Minibinder design against a Leptospira O-methyltransferase

The target is an O-methyltransferase from Leptospira, or possibly one domain of it, and the binder is a 63-residue miniprotein.

Target sequence: MSKGSPPGKYGTSIFLNGLEEKIDSDLIPRPIEILFQMEKEAAELGVPVLTPASGAVLRFFVENEQPKEILELGTGYGVSLFWMASGLKVSSKIVSLEREINYITKVRSYLEKHPFENLDIHLLKVHCLHYLKEICGNPNVSWTAKFVFVDCDKVLYPEIFRILKRLQPDTAVFDNVLWHGRIFDPSRQAPSDKAVREFWNEVQNSNLAYTLFPVGDGLLKIRFK

Starting binder sequence: MALKLKSKDVDITVKETKGLTIILDEKGLTIYNAKGEELVKVKLTEKPEKIFHRGIVEFVVNN

Modelled complex:
Amino acid sequence: MSKGSPPGKYGTSIFLNGLEEKIDSDLIPRPIEILFQMEKEAAELGVPVLTPASGAVLRFFVENEQPKEILELGTGYGVSLFWMASGLKVSSKIVSLEREINYITKVRSYLEKHPFENLDIHLLKVHCLHYLKEICGNPNVSWTAKFVFVDCDKVLYPEIFRILKRLQPDTAVFDNVLWHGRIFDPSRQAPSDKAVREFWNEVQNSNLAYTLFPVGDGLLKIRFK
Amino acid sequence: MALKLKSKDVDITVKETKGLTIILDEKGLTIYNAKGEELVKVKLTEKPEKIFHRGIVEFVVNN
Repeated sequence: MSKGSPPGKYGTSIFLNGLEEKIDSDLIPRPIEILFQMEKEAAELGVPVLTPASGAVLRFFVENEQPKEILELGTGYGVSLFWMASGLKVSSKIVSLEREINYITKVRSYLEKHPFENLDIHLLKVHCLHYLKEICGNPNVSWTAKFVFVDCDKVLYPEIFRILKRLQPDTAVFDNVLWHGRIFDPSRQAPSDKAVREFWNEVQNSNLAYTLFPVGDGLLKIRFK
Repeated sequence: MALKLKSKDVDITVKETKGLTIILDEKGLTIYNAKGEELVKVKLTEKPEKIFHRGIVEFVVNN
């Protein structure tokens, strides 16, 4: 273990008990104040959301690429949506897909409190895979989203990846790719565990450029172009 | 530009196209604008296989 290993393998800052929470609270600026309210309300409801450190990394990707259109697969409580929106400097479009009406209703309330005046943000109540299949199967529809953020049902990840390889955005970012460490635990054999492992196998054999950012539950950035 | 919503039961044009929340479910189609105002609420009397299956107003009705 220690021979030839970097010094940081022992007690790395992101794996020390309590350190991630201190980083998120003390060292990760929120670009917009409403994120504090959204985080607080999510915590009170026990709803898991993108960690501040992961949000900042996601925002950094968007800032650097300034995509004219973002597609989000899985709106959830809207935290990732607001992090990405805060990174856009010019008029851009975000289409965010969610199947649960309760999440859509809550996110709409946040957008009413903090409208992004330079952005065109659409919330669609739809199943993520059905949406992608409609685009992929329809020759009369042009693919326009250059940046795709994936945070929907993990069992869908392999098929989503296959569709994105055909649709060719510039970038896709998948959340939860470590799946709480379950990808490394052979005793975990639920459909989601198998799907995330299958997804990793397909990514690793794809010859695409990708980078794992070990924040939160793992952000995987994949370049298709 | 405008959003056009067409099926055998409906032929609706929505001129406001920015900041939409689009809900298509068993109750029908509801569209809100960015301010939360209801632009469209249509109760579908028959199960619209294609409109529900598409799930996207922009996808179906842009031009």

The site centres on a target strand running from D120 to K125, with a helix beside it. Binder L20 and I22 pair with this strand through backbone hydrogen bonds to target L123 and K125, and the backbones of binder T17 and G19 bond to target H122 and D120. Binder T21 and Y32 rest against target R108, and binder I23 against target I101 and K125. All structures and outcomes here are computed predictions, and none has been confirmed by experiment. The starting design is the first lead.

1. D9S changes a binder loop aspartate that has no steady contact with the target. Next to the current lead, the mutant is predicted to bind the target worse. It has no reliable bound pose, and the contacts do not explain why. D9 stays.

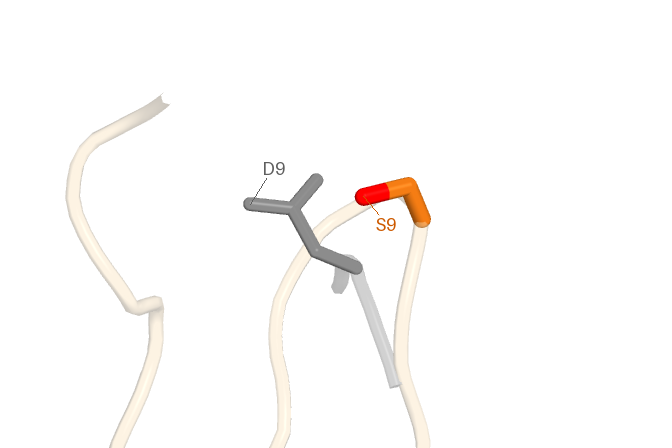
D9S is overlaid on the lead's pose, with the old side chain gray and the new one orange; target residues, blue in the close-ups, are too distant to appear here. Here and below, any dashes link polar atoms that lie close in one sampled model; the text goes by what most predictions agree on, which may be fewer bonds.

2. L20N+G36R+R54H alters L20, which lies against target H122 and pairs with the L123 backbone; loop G36, which grazes target E112; and helix R54, which has no steady partner. Predicted affinity relative to the current lead falls sharply. The mutant cannot be placed with confidence. A polar asparagine may cover the H122 ring less well than leucine, but the three effects cannot be separated. None is kept.

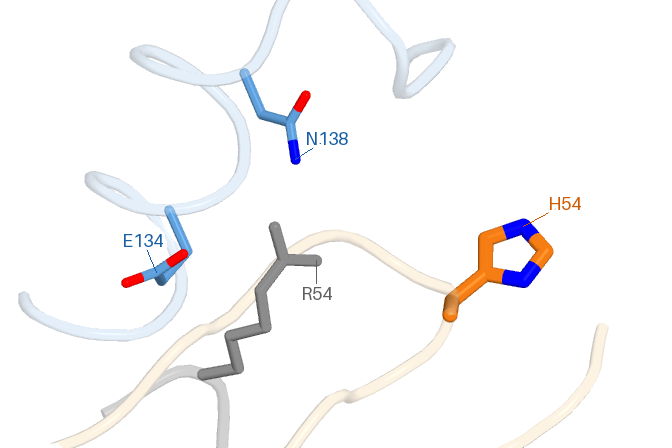
R54H is overlaid on the lead's pose, near target E134 and N138.

3. G19W puts tryptophan in place of the loop glycine whose backbone bonds to target D120. The binder bearing it is expected to stick far worse than the current lead. No dependable pose emerges. The loop entering the binder's pairing strand probably needs glycine's flexibility or small size, and G19 remains.

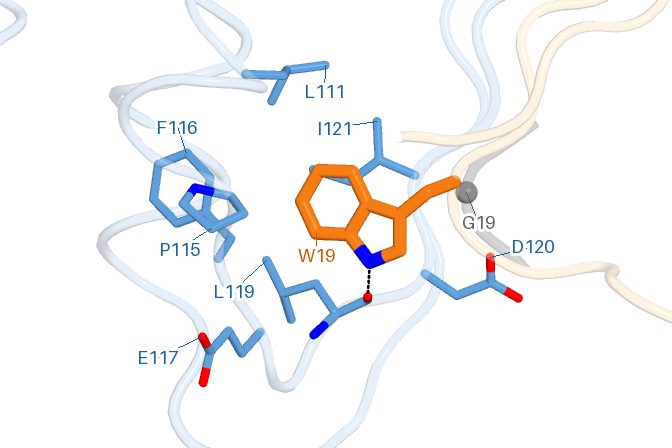
G19W is shown with target residues including L111, F116, D120 and I121.

4. E58R reverses the charge of a binder helix residue with no steady target contact. Next to the current lead, this mutant is predicted to bind far better. The pose shifts, and R58 lies against target loop residues N140 and V141. Binder H53 now meets target H130 and E134, and the L20 backbone bonds to target H122, while I22 loses its packing against target L124. Arginine's long side chain plausibly reaches the loop and helps seat the helix as a second binding surface. The mutant becomes the current lead.

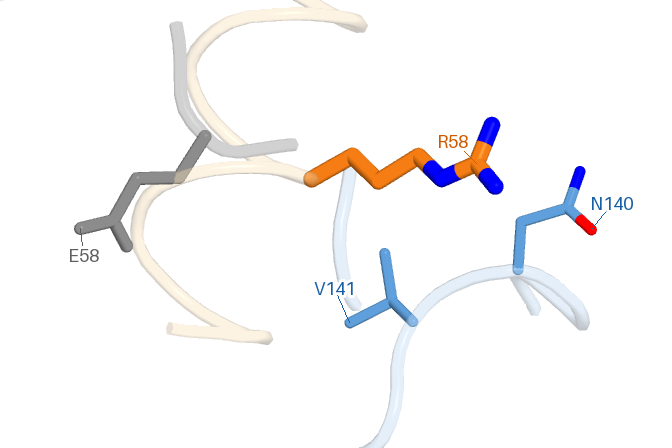
E58R is shown beside target N140 and V141, with the earlier binder overlaid.

5. L20H+Y32R+R54M replaces L20, which sits on target H122; Y32, which sits on target R108; and R54, which now forms a salt bridge with target E134. Computed affinity drops far below that of the current lead. The bound position is uncertain. Methionine cannot form the salt bridge, and arginine at 32 may repel R108, though no single change can be blamed. The lead is unchanged.

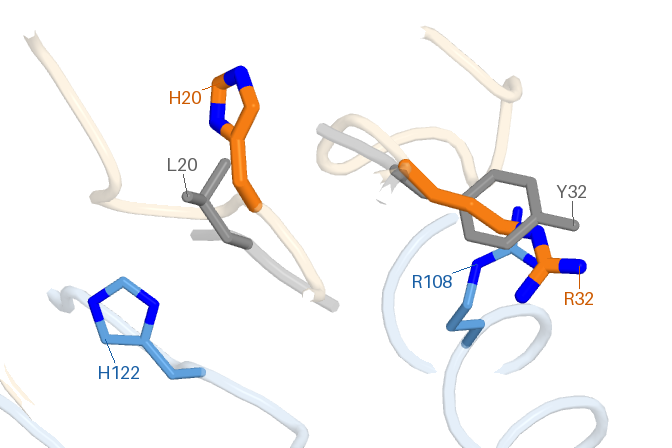
L20H+Y32R is overlaid on the lead's pose, with target R108 and H122.

6. I23A+L24F+A34G changes I23, which nestles against target I101 and K125, along with L24 and A34, which only brush target K125 and E112, respectively. This binder is predicted to stick much less well than the current lead. It finds no convincing pose. Alanine at 23 would leave much of a nonpolar patch uncovered, and the other changes could disturb the binder's fold. All three are dropped.

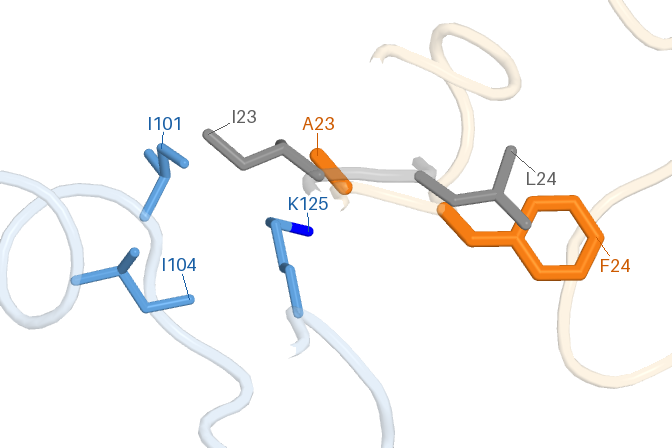
I23A+L24F is shown with target I101, I104 and K125.

7. R54N changes only the helix arginine that pairs with target E134. Compared with the current lead, the mutant has far weaker predicted binding. N54 makes no steady contact, and binder R58 loses its hold on target V141. The short, neutral amide has neither the reach nor the charge for the salt bridge, which probably helps position the helix as a whole. R54 is retained.

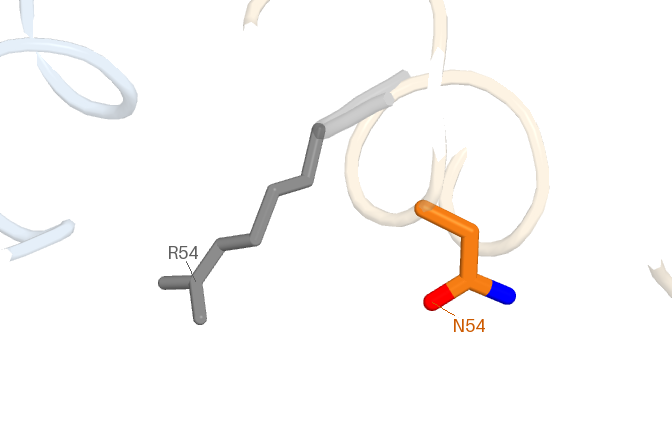
R54N is shown with the earlier binder overlaid and no target residue close enough to draw.

8. R58N shortens the helix side chain that lies against target N140 and V141. Predicted affinity relative to the current lead falls steeply, and no reliable pose is found. Since both glutamate and neutral asparagine fare much worse than arginine, removing a negative charge seems insufficient. Arginine's length, its positive charge or both are likely to matter. R58 stays.

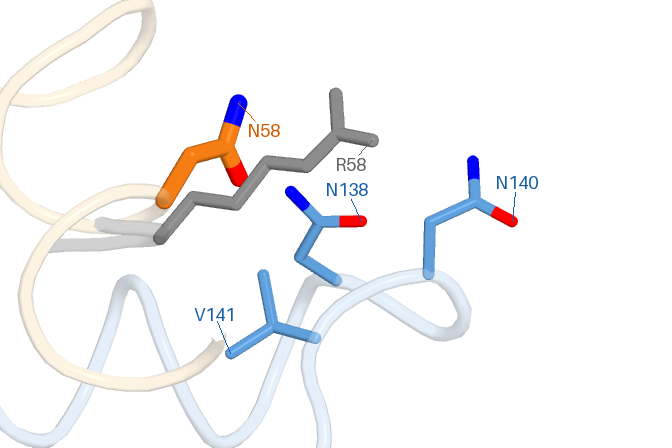
R58N is shown with target N138, N140 and V141.

9. T21S removes a methyl group from the strand residue that touches target R108 and L123. The binder bearing it is expected to hold the target far more weakly than the current lead does. Its placement is unresolved. Serine keeps the hydroxyl, which points to the methyl's packing, or the strand preference of a beta-branched residue, as the useful feature. T21 is kept.

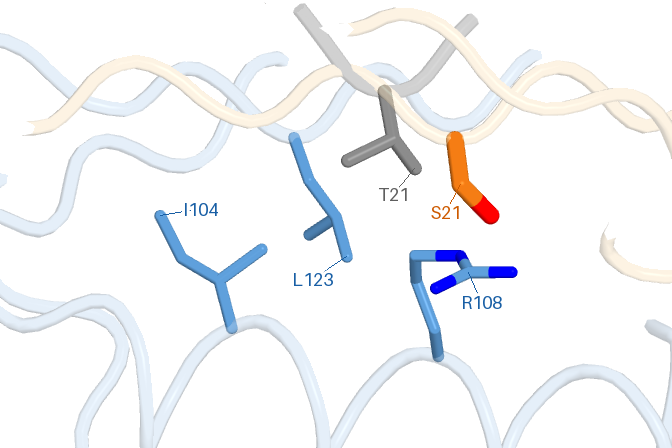
T21S is overlaid on the lead's pose, with target I104, R108 and L123.

10. K50E reverses the charge at a helix position with no steady target contact. Next to the current lead, the mutant is predicted to bind better. E50 has no steady partner either, so direct contacts do not explain the gain. Longer-range electrostatics or a more stable helix may contribute. The current lead now carries K50E+E58R.

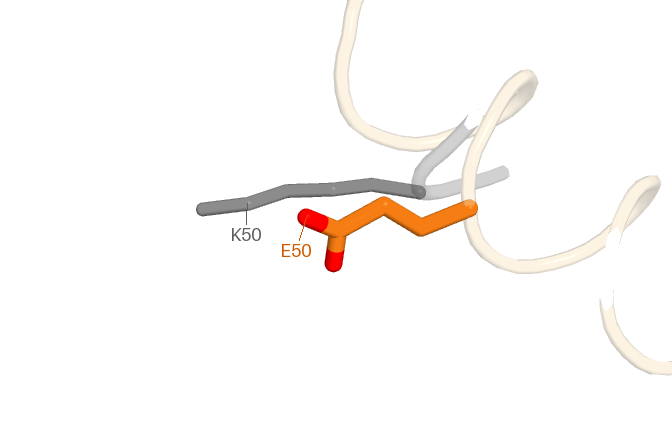
K50E is shown with no target residue close enough to draw.

11. T17I+H53Y+N62R changes H53, which rests on target V126 and H130, and two marginal contacts: T17 near target D120 and H122, and N62 near target N140 and V141. Modelled affinity falls far below that of the current lead. No trustworthy pose results. Any of the larger side chains might fit poorly, and the cause is not isolated. The set is discarded.

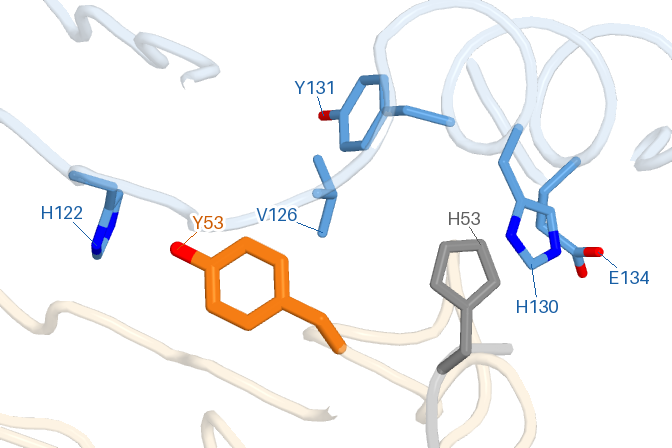
H53Y is overlaid on the lead's pose, with target H122, V126, H130, Y131 and E134.

12. V10Y+H53F+F59W replaces H53, still against target V126 and H130, together with strand V10 and helix F59, neither of which has a steady target contact. This binder is predicted to stick better than the current lead. F53 keeps the histidine's partners and adds target E134, W59 reaches target H122, and Y10 makes no steady contact. The binder V61 backbone loses a hydrogen bond to target K93. Broader aromatic packing from the helix is a plausible reason for the gain, though the credit belongs to the set. All three changes join the current lead.

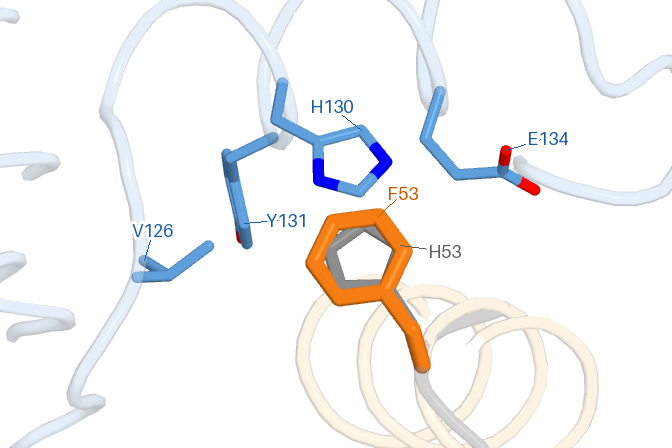
H53F is shown with target V126, H130, Y131 and E134.

13. D9E+V42I+K47E changes two loop residues and strand residue V42, none in steady contact with the target. Beside the current lead, the mutant is predicted to bind far worse. The new residues also lack steady contacts, but binder N62 loses its hydrogen bond to the target S142 backbone. The effect appears indirect, perhaps through the binder's shape or added negative charge. The lead stands.

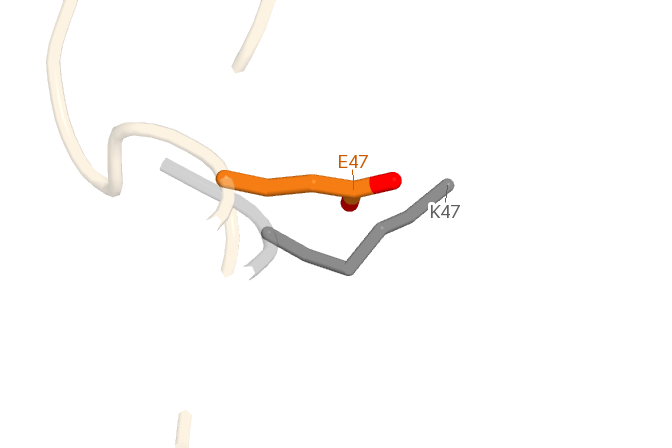
K47E is shown with the earlier binder overlaid and no target residue within drawing range.

14. K8P places proline at a binder loop position with no steady target partner. Predicted affinity relative to the current lead drops greatly, and the mutant has no well-defined pose. Proline restricts the backbone and removes an amide hydrogen, so it may distort the loop and the fold around it. K8 remains.

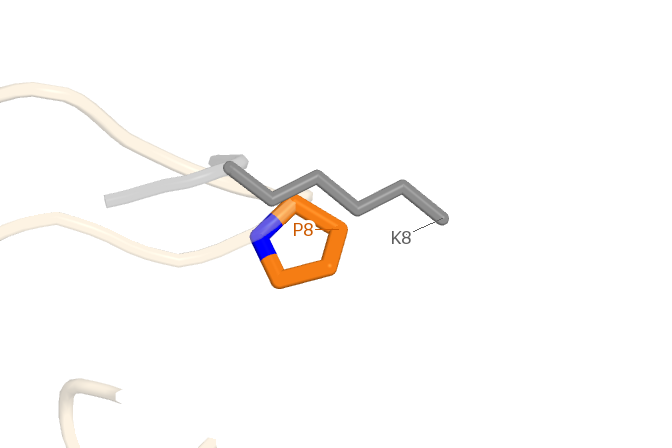
K8P is overlaid on the lead's pose, with no target residue near enough to draw.

15. T17I+I22H+N62S changes T17, which skims target D120 and H122; I22, whose backbone pairs with target L123 and K125; and N62, which bonds to the target S142 backbone. The resulting binder is expected to stick far worse than the current lead. It cannot be placed reliably. Histidine may support the pairing strand less well than isoleucine, and serine may be too short to reach S142. T17I, shared with mutant 11 but never tested alone, could also contribute. None is carried forward.

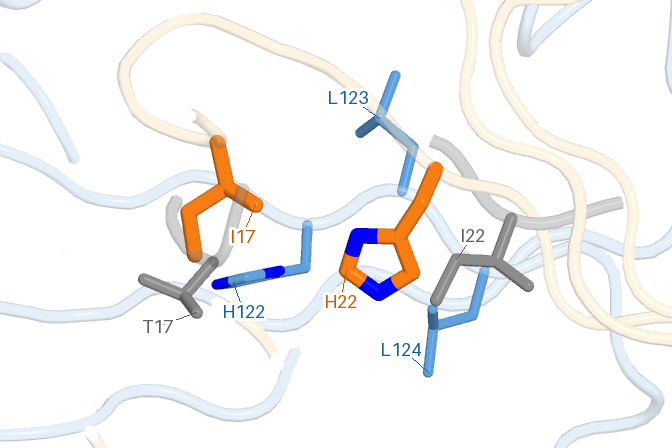
I22H+T17I is shown with target H122, L123 and L124.

16. E37K reverses the charge of a binder loop residue that has no steady target contact. The mutant and the current lead are predicted to bind about equally well. K37 gains no partner, which suggests that charge here matters little. The lead keeps E37.

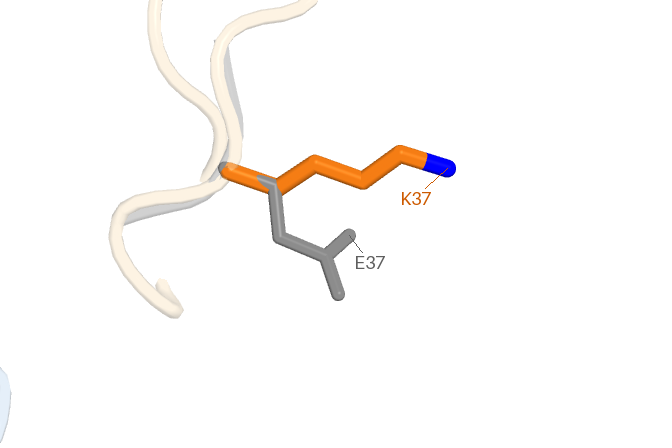
E37K is shown with no target residue within drawing range.

17. G55M adds a side chain at a helix glycine with no steady target contact. Computed affinity stays roughly level with the current lead. M55 does not engage the target, and a new hydrogen bond from binder E50 to target H130 brings no clear net benefit. The position seems to tolerate extra bulk, but the change is not adopted.

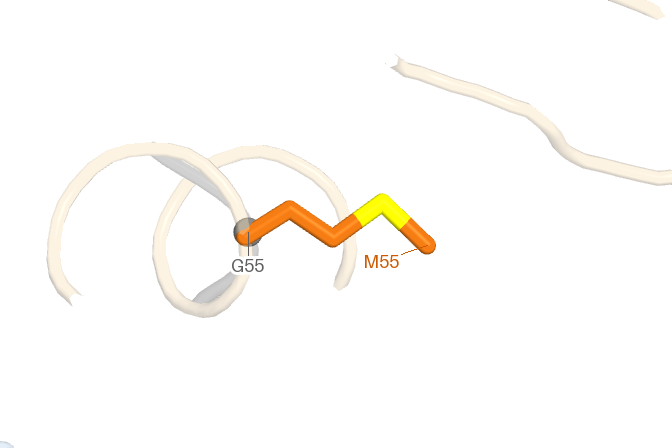
G55M is shown with no target residue near enough to draw.

18. I56V trims one carbon from a helix residue that only lightly touches target L124. The binder bearing it is predicted to stick far worse than the current lead. No secure pose is found. So light a contact hardly explains so large a loss; isoleucine may also help set the helix against the binder's own strands. I56 stays.

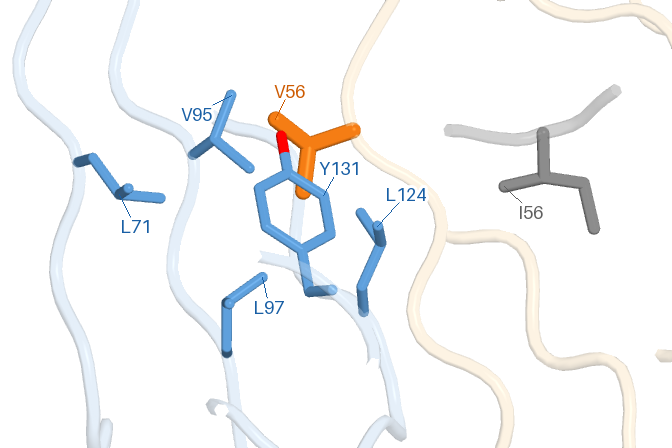
I56V is overlaid on the lead's pose, with target L71, V95, L97, L124 and Y131.

The best design overall is mutant 12, which carries V10Y+K50E+H53F+E58R+F59W. It is predicted to bind far better than the starting design, and its interface is modelled with confidence.

Final binder sequence: MALKLKSKDYDITVKETKGLTIILDEKGLTIYNAKGEELVKVKLTEKPEEIFFRGIVRWVVNN

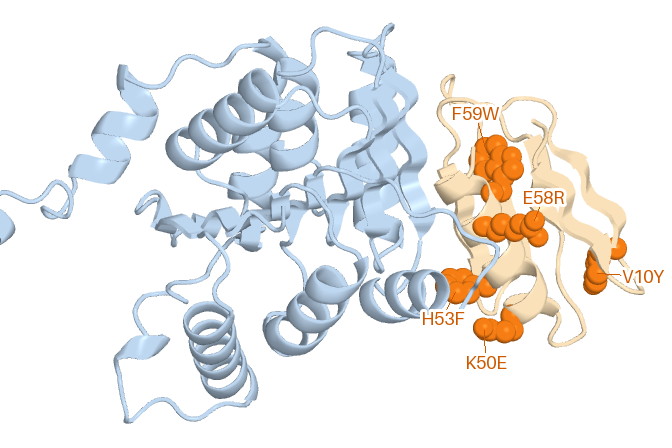
The final complex is shown with the target pale blue, the binder pale orange and the side chains that differ from the start as orange spheres.

For this target, the predictions favor a binder that presents both a strand and a helix. Along the strand and its entry loop, the backbones of binder G19, L20 and I22 hydrogen-bond to the target's D120 to K125 segment. Single changes support a small, flexible glycine at 19 and a branched threonine at 21, against target R108 and L123. Combined changes suggest, less firmly, keeping nonpolar side chains at 20, 22 and 23, and tyrosine at 32 beside target R108. Binder D25 adds a salt bridge to target K125.

On the helix, the predictions favor long, positively charged arginines at 54 and 58, which in the final design lie against target E134 and V141. Aromatic residues appear to suit 53, against target V126, H130 and E134, and 59, against target H122. Binder valines 57, 60 and 61 cover target Y131, V95, L124, I135 and V141, while the V60 backbone bonds to target K93 and N62 bonds to the target S142 backbone. Glutamate is favored over lysine at 50, even without a steady contact.

The predictions disfavor tryptophan at 19, serine at 21 and short, neutral asparagine at 54 or 58. They also disfavor proline at 8, serine at 9 and valine at 56, so a position with little or no target contact cannot be assumed free to change.